# Refining an antibody Fv against a DUF4926 protein

The target is a DUF4926 domain-containing protein from Mycobacteriaceae, or possibly one domain of it.

Target sequence: MKAREWDSVVLTVDVPGAFRDNIPKGTTGVVIEAYEQPTEGYAVDVSIPDESSLSGFQYDNVILYPDQFDVVPTDSP

Starting Fv: VH: QVQLVQSGAEVKKPGASVKVSCKASGYRFTVYYINWVRQAPGQGLEWMGNIHAGDGETNYNEKFKNRVTMTRDTSTSTVYMELSSLRSEDTAVYYCARLTVGFFSYWGQGTLVTVSS VL: DIVMTQSPDSLAVSLGERATINCKSSQSLLFSGGRINRLTWYQQKPGQPPKLLIYWGSIRASGVPDRFSGSGSGTDFTLTISSLQAEDVAVYYCQNFHRGRATFGGGTKVEIK

A model of the two together, with the target as the first chain:
């Protein structure tokens, strides 16, 4: 498995979202579930910068495959 | 063990409001949407809306948008759904459910709300 | 909004026989570059919340017996119970999730003949 639950990730390609048509390359998120079936895949909660929202972000829930993201180290000292 | 535990049954009069709670445990609360789905007696499932537990972003079914408010409290890992201006047709079991990429893997036990004079 | 149409509304099947439930959506549910159908099947027994059976069109949830299978793609989907058991008496719902919203089919009541 390329990633684990709670890993931080960054998209390396555009992907479709559950709440919107497109999530752009460079969007960051957190792995919330990892799947082995039907193929290696990851459910990710992504944070989309949006200056018009009160929190500065909007959110989506996406499925990512290993070739669509990089893992971002969170414990890098 | 993921759990969603809802508040107890309510009896309300027409025109009142009800606020149902859904307490989550066993997972990272702030990175999931919680959805609310209701079921009138003998009827099917009706989606009411959802809320992102981390920052409170909501999406409401247009049918309810003027009467429903969903909120959350991250310190208690609890989501709330409030429905106002109750009518007899709002009598239903109200469920909370956790969303994962298009499906609801975990459901609360349901809260019966009865609206009668 | 996407319209979900289930058929039949009810069916009676002899114990050990095959039950087939159909679900049709008004729009394609195929997402993620054609890799995932956002179509879900739930089982609901009286007095209980719905229970996840099949997600992404064909993937059995953990603990769901092999006799349950989901098939189809795009707009036409089928839930099959290959050998109906007494504990399978329930109402079955299909559901989609599209643009931040869920829509359920009307349900199919399965009974033993």
């Amino acid at each position: 498995m390329k990633a684990r639950e709670w890993d931080s990730v960054v998209l390396t390609v555009d992907v479709p979202g559950a709440f919107r048509d497109n999530i752009p390359k460079g969007t960051t998120g957190v792995v919330i579930e990892a799947y082995e079936q039907p193929t290696e895949g990851y459910a990710v909660d992504v944070s989309i910068p949006d200056e018009s929202s009160l929190s500065g972000f909007q959110y989506d829930n996406v499925i990512l495959y290993p070739d669509q993201f990089d893992v971002v180290p969170t414990d890098s000292p | 063990q993921v759990q969603l535990v809802q508040s107890g049954a309510e009896v309300k009069k027409p025109g009142a409001s009800v606020k149902v709670s859904c307490k989550a445990s066993g997972y990272r609360f702030t990175v999931y949407y919680i959805n609310w789905v209701r079921q009138a007696p003998g009827q099917g499932l009706e989606w009411m809306g959802n809320i992102h537990a981390g920052d409170g972003e909501t999406n409401y079914n247009e049918k309810f948008k003027n009467r429903v408010t969903m909120t959350r409290d991250t310190s208690t890992s609890t989501v709330y759904m409030e429905l106002s201006s109750l009518r007899s047709e709002d009598t239903a079991v109200y469920y909370c459910a956790r969303l994962t990429v298009g499906f609801f893997s975990y459901w609360g036990q349901g809260t019966l709300v009865t609206v009668s004079s | 909004d996407i319209v979900m149409t289930q058929s039949p509304d009810s069916l009676a099947v002899s114990l050990g026989e095959r039950a087939t439930i159909n679900c049709k959506s008004s729009q394609s549910l195929l997402f993620s570059g054609g890799r995932i159908n956002r179509l879900t099947w739930y089982q609901q027994k009286p007095g209980q919340p719905p229970k996840l059976l099949i997600y992404w069109g064909s993937i059995r949830a953990s603990g769901v017996p092999d006799r349950f299978s989901g098939s189809g793609s795009g707009t036409d989907f089928t839930l099959t119970i290959s050998s109906l058991q007494a504990e399978d008496v329930a109402v079955y719902y299909c559901q989609n999730f599209h643009r931040g919203r869920a829509t359920f089919g009307g349900g199919t009541k399965v009974e033993i003949k």

The site spans target strands carrying W6, I32, E33, Y35, Y59 and I63, together with loops, including the stretch from P16 to D21. Numbering runs sequentially along each chain and follows no antibody scheme.

All structures and effects on binding here are computed, not measured. Each variant is built on and compared with the baseline, the best design so far.

## 1. Light-chain S32Y

Problem: What is light-chain S32Y likely to do to binding?

Solution: Likely nothing, so the baseline stays. Serine rests against target Y65, whereas tyrosine meets target P16 and I63, and heavy-chain V101 leaves target V62. The gains and losses may cancel.

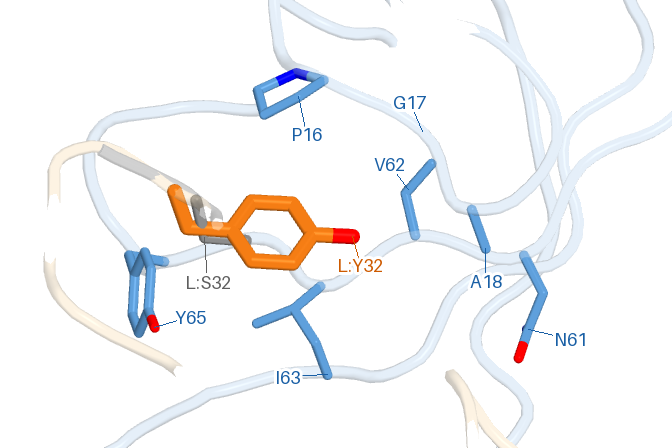
Light-chain S32Y, with the old side chain gray, the new one orange, and target residues including P16, I63 and Y65 blue. Dashes in these pictures mark polar contacts in a single prediction; a bond that most other predictions lack is treated as absent in the text.

## 2. Light-chain S32T and W56A

Problem: Tighter or looser binding after light-chain S32T and W56A?

Solution: Looser, by prediction. Threonine trades target Y65 for P16, while alanine gives up tryptophan's contacts with target Y35, P38 and I63. Removing that broad ring is a plausible cause, but neither mutation is tested alone.

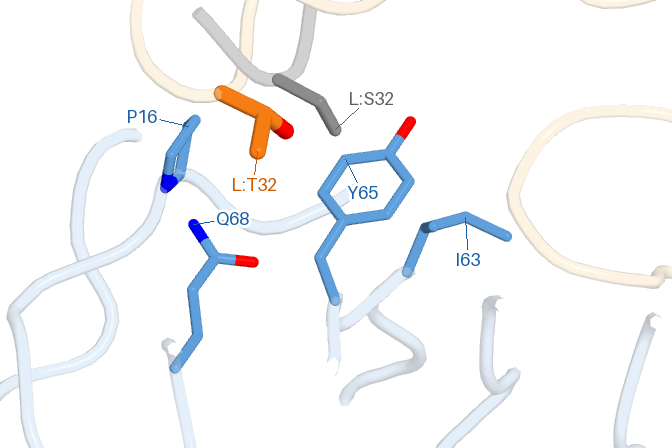
Light-chain S32T with target P16, I63 and Y65.

## 3. Light-chain G33S and G100E

Problem: Does the variant with light-chain G33S and G100E lose or gain affinity?

Solution: It is predicted to lose a great deal. In the baseline, light-chain G33 only grazes target P16, and light-chain G100 forms a backbone-to-backbone hydrogen bond with target A18. The variant cannot be placed reliably on the target, so there are no new contacts to apportion blame.

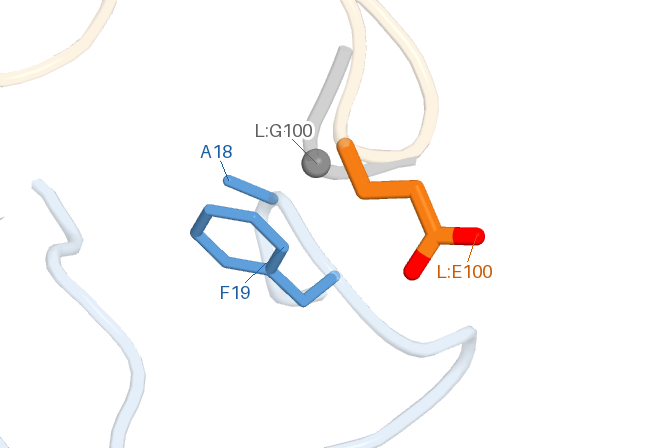
Light-chain G100E with target A18 and F19.

## 4. Heavy-chain Y32W and D55F

Problem: Can heavy-chain Y32W with D55F be regarded as beneficial for engaging the target?

Solution: No, the pair is predicted to be detrimental. Tryptophan touches target I32 and E33 but loses tyrosine's hydrogen bond to the I32 backbone. Phenylalanine stays against target Y59 but cannot replace aspartate's hydrogen bond to target S55. Added bulk or lost polar contacts could be responsible.

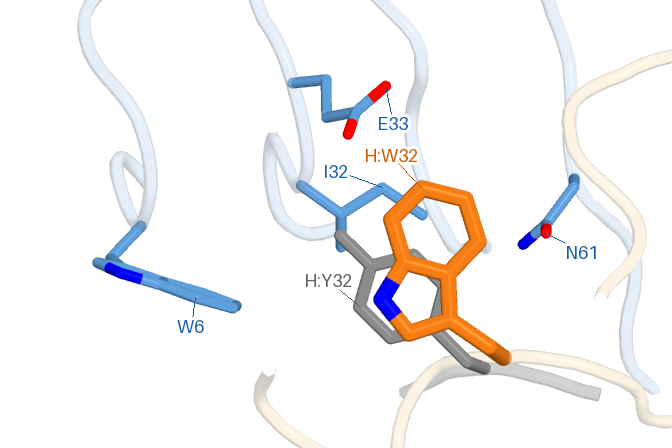
Heavy-chain Y32W with target W6, I32 and E33.

## 5. Light-chain F97R

Problem: What is light-chain F97R likely to do to binding?

Solution: Likely diminish it. Phenylalanine nestles against target A18 and F19, which arginine hardly contacts, and heavy-chain L99 also loses target F19. A charged side chain probably suits this nonpolar patch poorly.

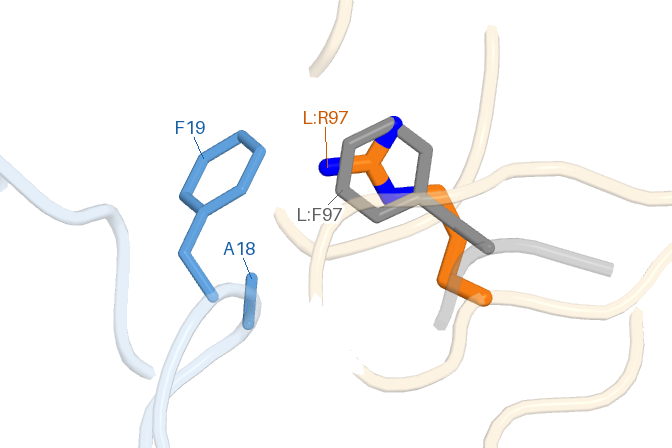
Light-chain F97R with target A18 and F19.

## 6. Heavy-chain Y32V

Problem: Tighter or looser binding after heavy-chain Y32V?

Solution: Neither, really, in the model, so tyrosine stays. Valine keeps contact with target I32 without the hydrogen bond to its backbone. That bond appears dispensable here, perhaps offset by new packing nearby, such as heavy-chain Y27 against target W6.

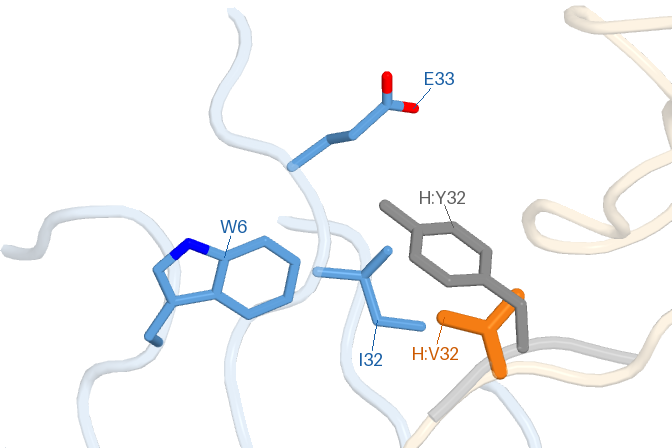
Heavy-chain Y32V with target W6, I32 and E33.

## 7. Light-chain G100Y

Problem: Does light-chain G100Y lose or gain affinity relative to the baseline?

Solution: Predicted affinity falls sharply. Glycine bonds to the backbone of target A18, while tyrosine yields no trustworthy model of the complex. Such a close backbone approach may leave no room for a side chain, or may require glycine's unusual flexibility.

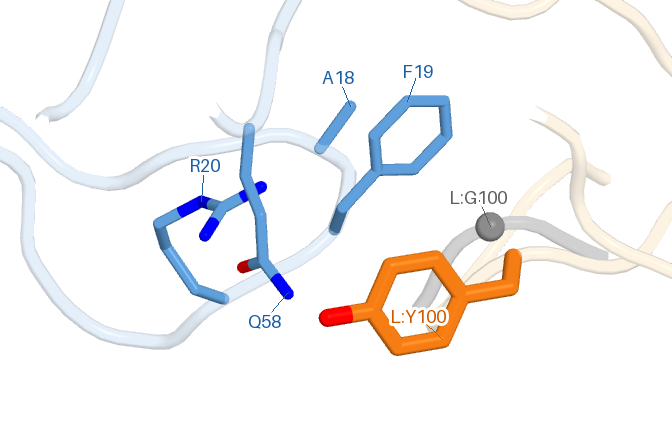
Light-chain G100Y with target A18, F19 and R20.

## 8. Light-chain W56F

Problem: Can light-chain W56F be regarded as beneficial for engaging the target?

Solution: No, it is computed to be inconsequential and is not kept. Phenylalanine retains target I63 but lets go of target Y35 and P38. A smaller aromatic ring apparently suffices.

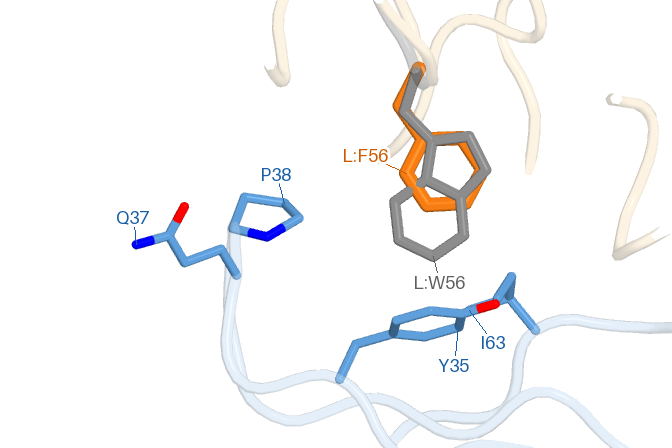
Light-chain W56F with target Y35, P38 and I63.

## 9. Heavy-chain T100V

Problem: What is heavy-chain T100V likely to do to binding?

Solution: Likely enhance it, and this becomes the baseline. Valine swaps threonine's hydroxyl for a methyl, losing the hydrogen bond to target E33 while still lying against that residue. No new contact explains the gain, though a nonpolar group may be easier to bury here.

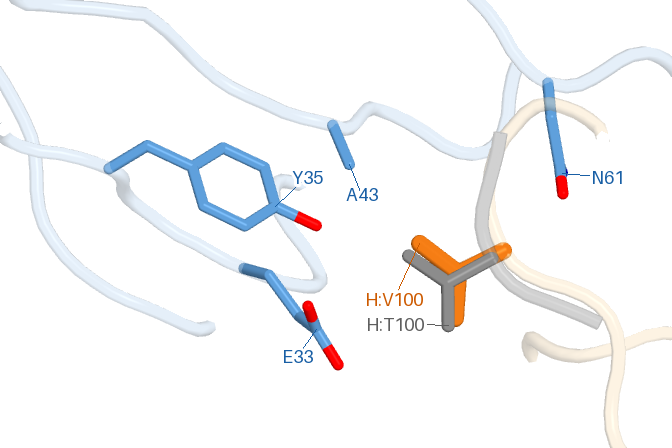
Heavy-chain T100V with target E33, Y35 and A43.

## 10. Light-chain G100R

Problem: Tighter or looser binding after light-chain G100R?

Solution: Far looser, by prediction. Replacing the glycine that bonds to target A18 again leaves no dependable bound structure. Variants with acidic, aromatic and basic residues here all fare badly, suggesting a problem of space or backbone shape more than charge.

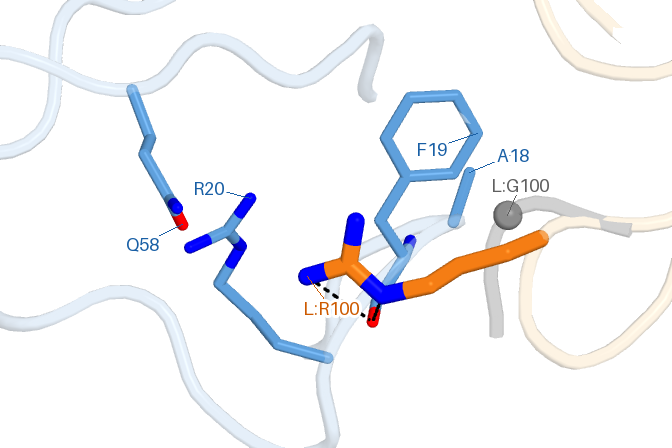
Light-chain G100R with target A18, F19 and R20.

## 11. Light-chain F97M

Problem: Does light-chain F97M lose or gain affinity?

Solution: It is expected to lose affinity. Methionine fails to sustain phenylalanine's contacts with target A18 and F19, and heavy-chain L99 again parts from target F19. Together with the arginine result, this suggests that the ring's shape matters as well as its nonpolar character.

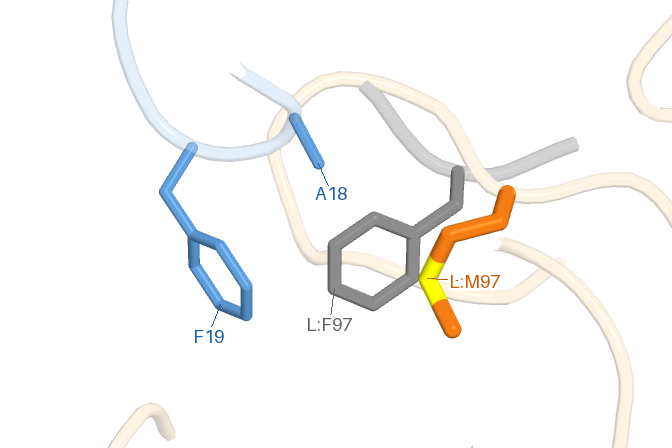
Light-chain F97M with target A18 and F19.

## 12. Heavy-chain V100L and light-chain R99K

Problem: Is heavy-chain V100L with light-chain R99K beneficial for engaging the target?

Solution: No, it is modelled as detrimental. Leucine adds target I32 and A43 to valine's contact with E33. Lysine preserves arginine's backbone bond to target A18 and salt bridge with target D21. Heavy-chain Y32 loses its hydrogen bond to target I32, but variant 6 tolerates that, so the contacts leave the decline unexplained.

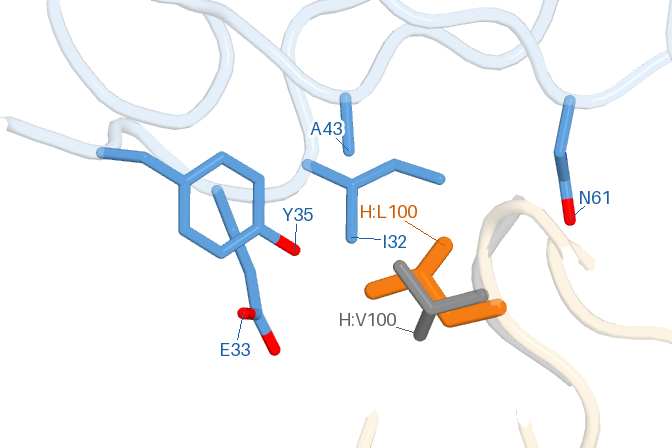
Heavy-chain V100L with target I32, E33 and A43.

## 13. Heavy-chain Y33W

Problem: What is heavy-chain Y33W likely to do to binding?

Solution: Likely enhance it greatly, and it joins the baseline. Tryptophan keeps tyrosine's packing against target F19 and Y59 but drops the hydrogen bond to the Y59 backbone. Elsewhere, heavy-chain V101 gains target I63 and light-chain F31 gains target P16. The larger ring probably fills this aromatic patch better.

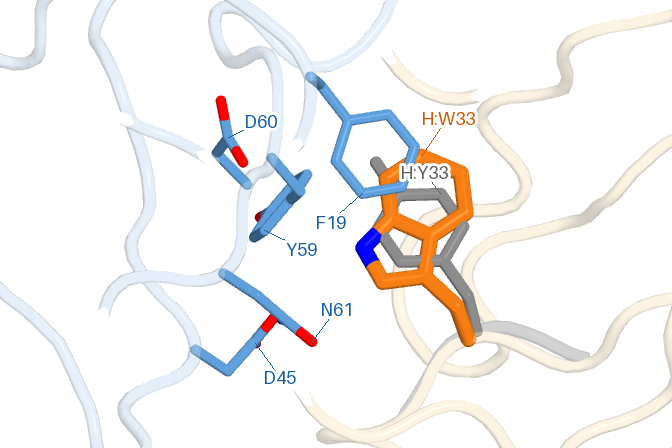
Heavy-chain Y33W with target F19, D45 and Y59.

## 14. Heavy-chain F103Y and light-chain R38L

Problem: Tighter or looser binding after heavy-chain F103Y and light-chain R38L?

Solution: Tighter, by prediction, and both are carried forward. Phenylalanine merely brushes target Y35, whereas tyrosine, with its added hydroxyl, hydrogen-bonds to it. Leucine, like the arginine it replaces, only skims target A18. The gain survives losing the salt bridge between heavy-chain R98 and target E33. The new hydrogen bond may help, but neither mutation can be credited alone.

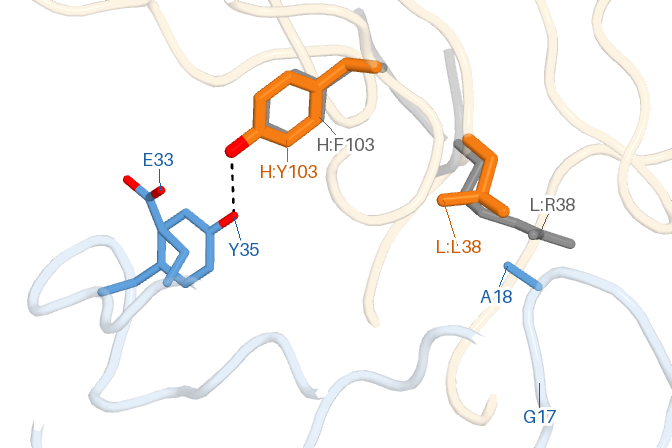
Heavy-chain F103Y and light-chain R38L with target G17, A18, E33 and Y35.

## 15. Heavy-chain R28E

Problem: Does heavy-chain R28E lose or gain affinity?

Solution: Neither gain nor loss is predicted, so arginine stays. Both side chains lean on target W6, suggesting that this contact depends little on charge.

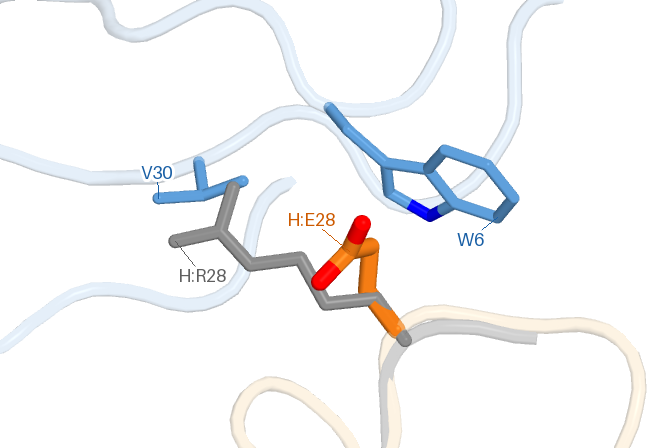
Heavy-chain R28E with target W6 and V30.

## The resulting design

The best design carries heavy-chain Y33W, T100V and F103Y with light-chain R38L. It is predicted to bind far better than the start, with a confidently modelled interface.

Final Fv: VH: QVQLVQSGAEVKKPGASVKVSCKASGYRFTVYWINWVRQAPGQGLEWMGNIHAGDGETNYNEKFKNRVTMTRDTSTSTVYMELSSLRSEDTAVYYCARLVVGYFSYWGQGTLVTVSS VL: DIVMTQSPDSLAVSLGERATINCKSSQSLLFSGGRINLLTWYQQKPGQPPKLLIYWGSIRASGVPDRFSGSGSGTDFTLTISSLQAEDVAVYYCQNFHRGRATFGGGTKVEIK

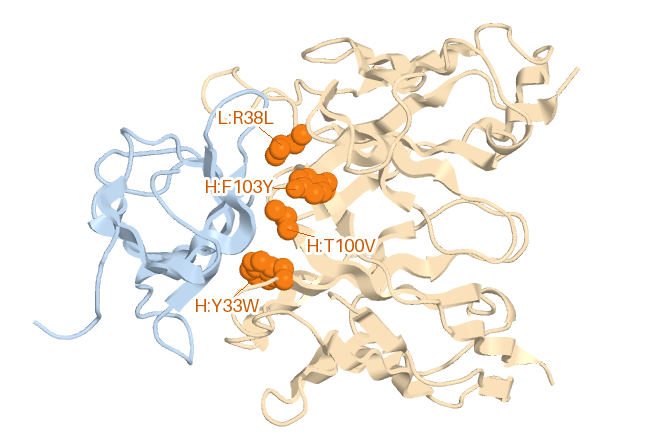
The whole final complex, with the target pale blue, the binder pale orange, and side chains that differ from the start as orange spheres.

## What this target wants

Around target A18 and F19, the predictions favor a close backbone fit flanked by rings. Light-chain R99 and G100 bond to the target backbone, light-chain F97 covers both residues, and heavy-chain W33 spans target F19 and Y59.

Along the strands, they favor compact, nonpolar valine at heavy-chain 100 and accept tryptophan or phenylalanine at light-chain 56, against target I63. Heavy-chain Y103, hydrogen-bonded to target Y35, is favored in combination with light-chain L38. Heavy-chain 28 and 32 and light-chain 32 each tolerate a quite different side chain.

The predictions argue against bulky replacements for light-chain G100, flexible side chains in place of light-chain F97 and, less certainly, removing the ring at light-chain 56. They do not demand keeping every hydrogen bond, since both favorable single mutations give one up.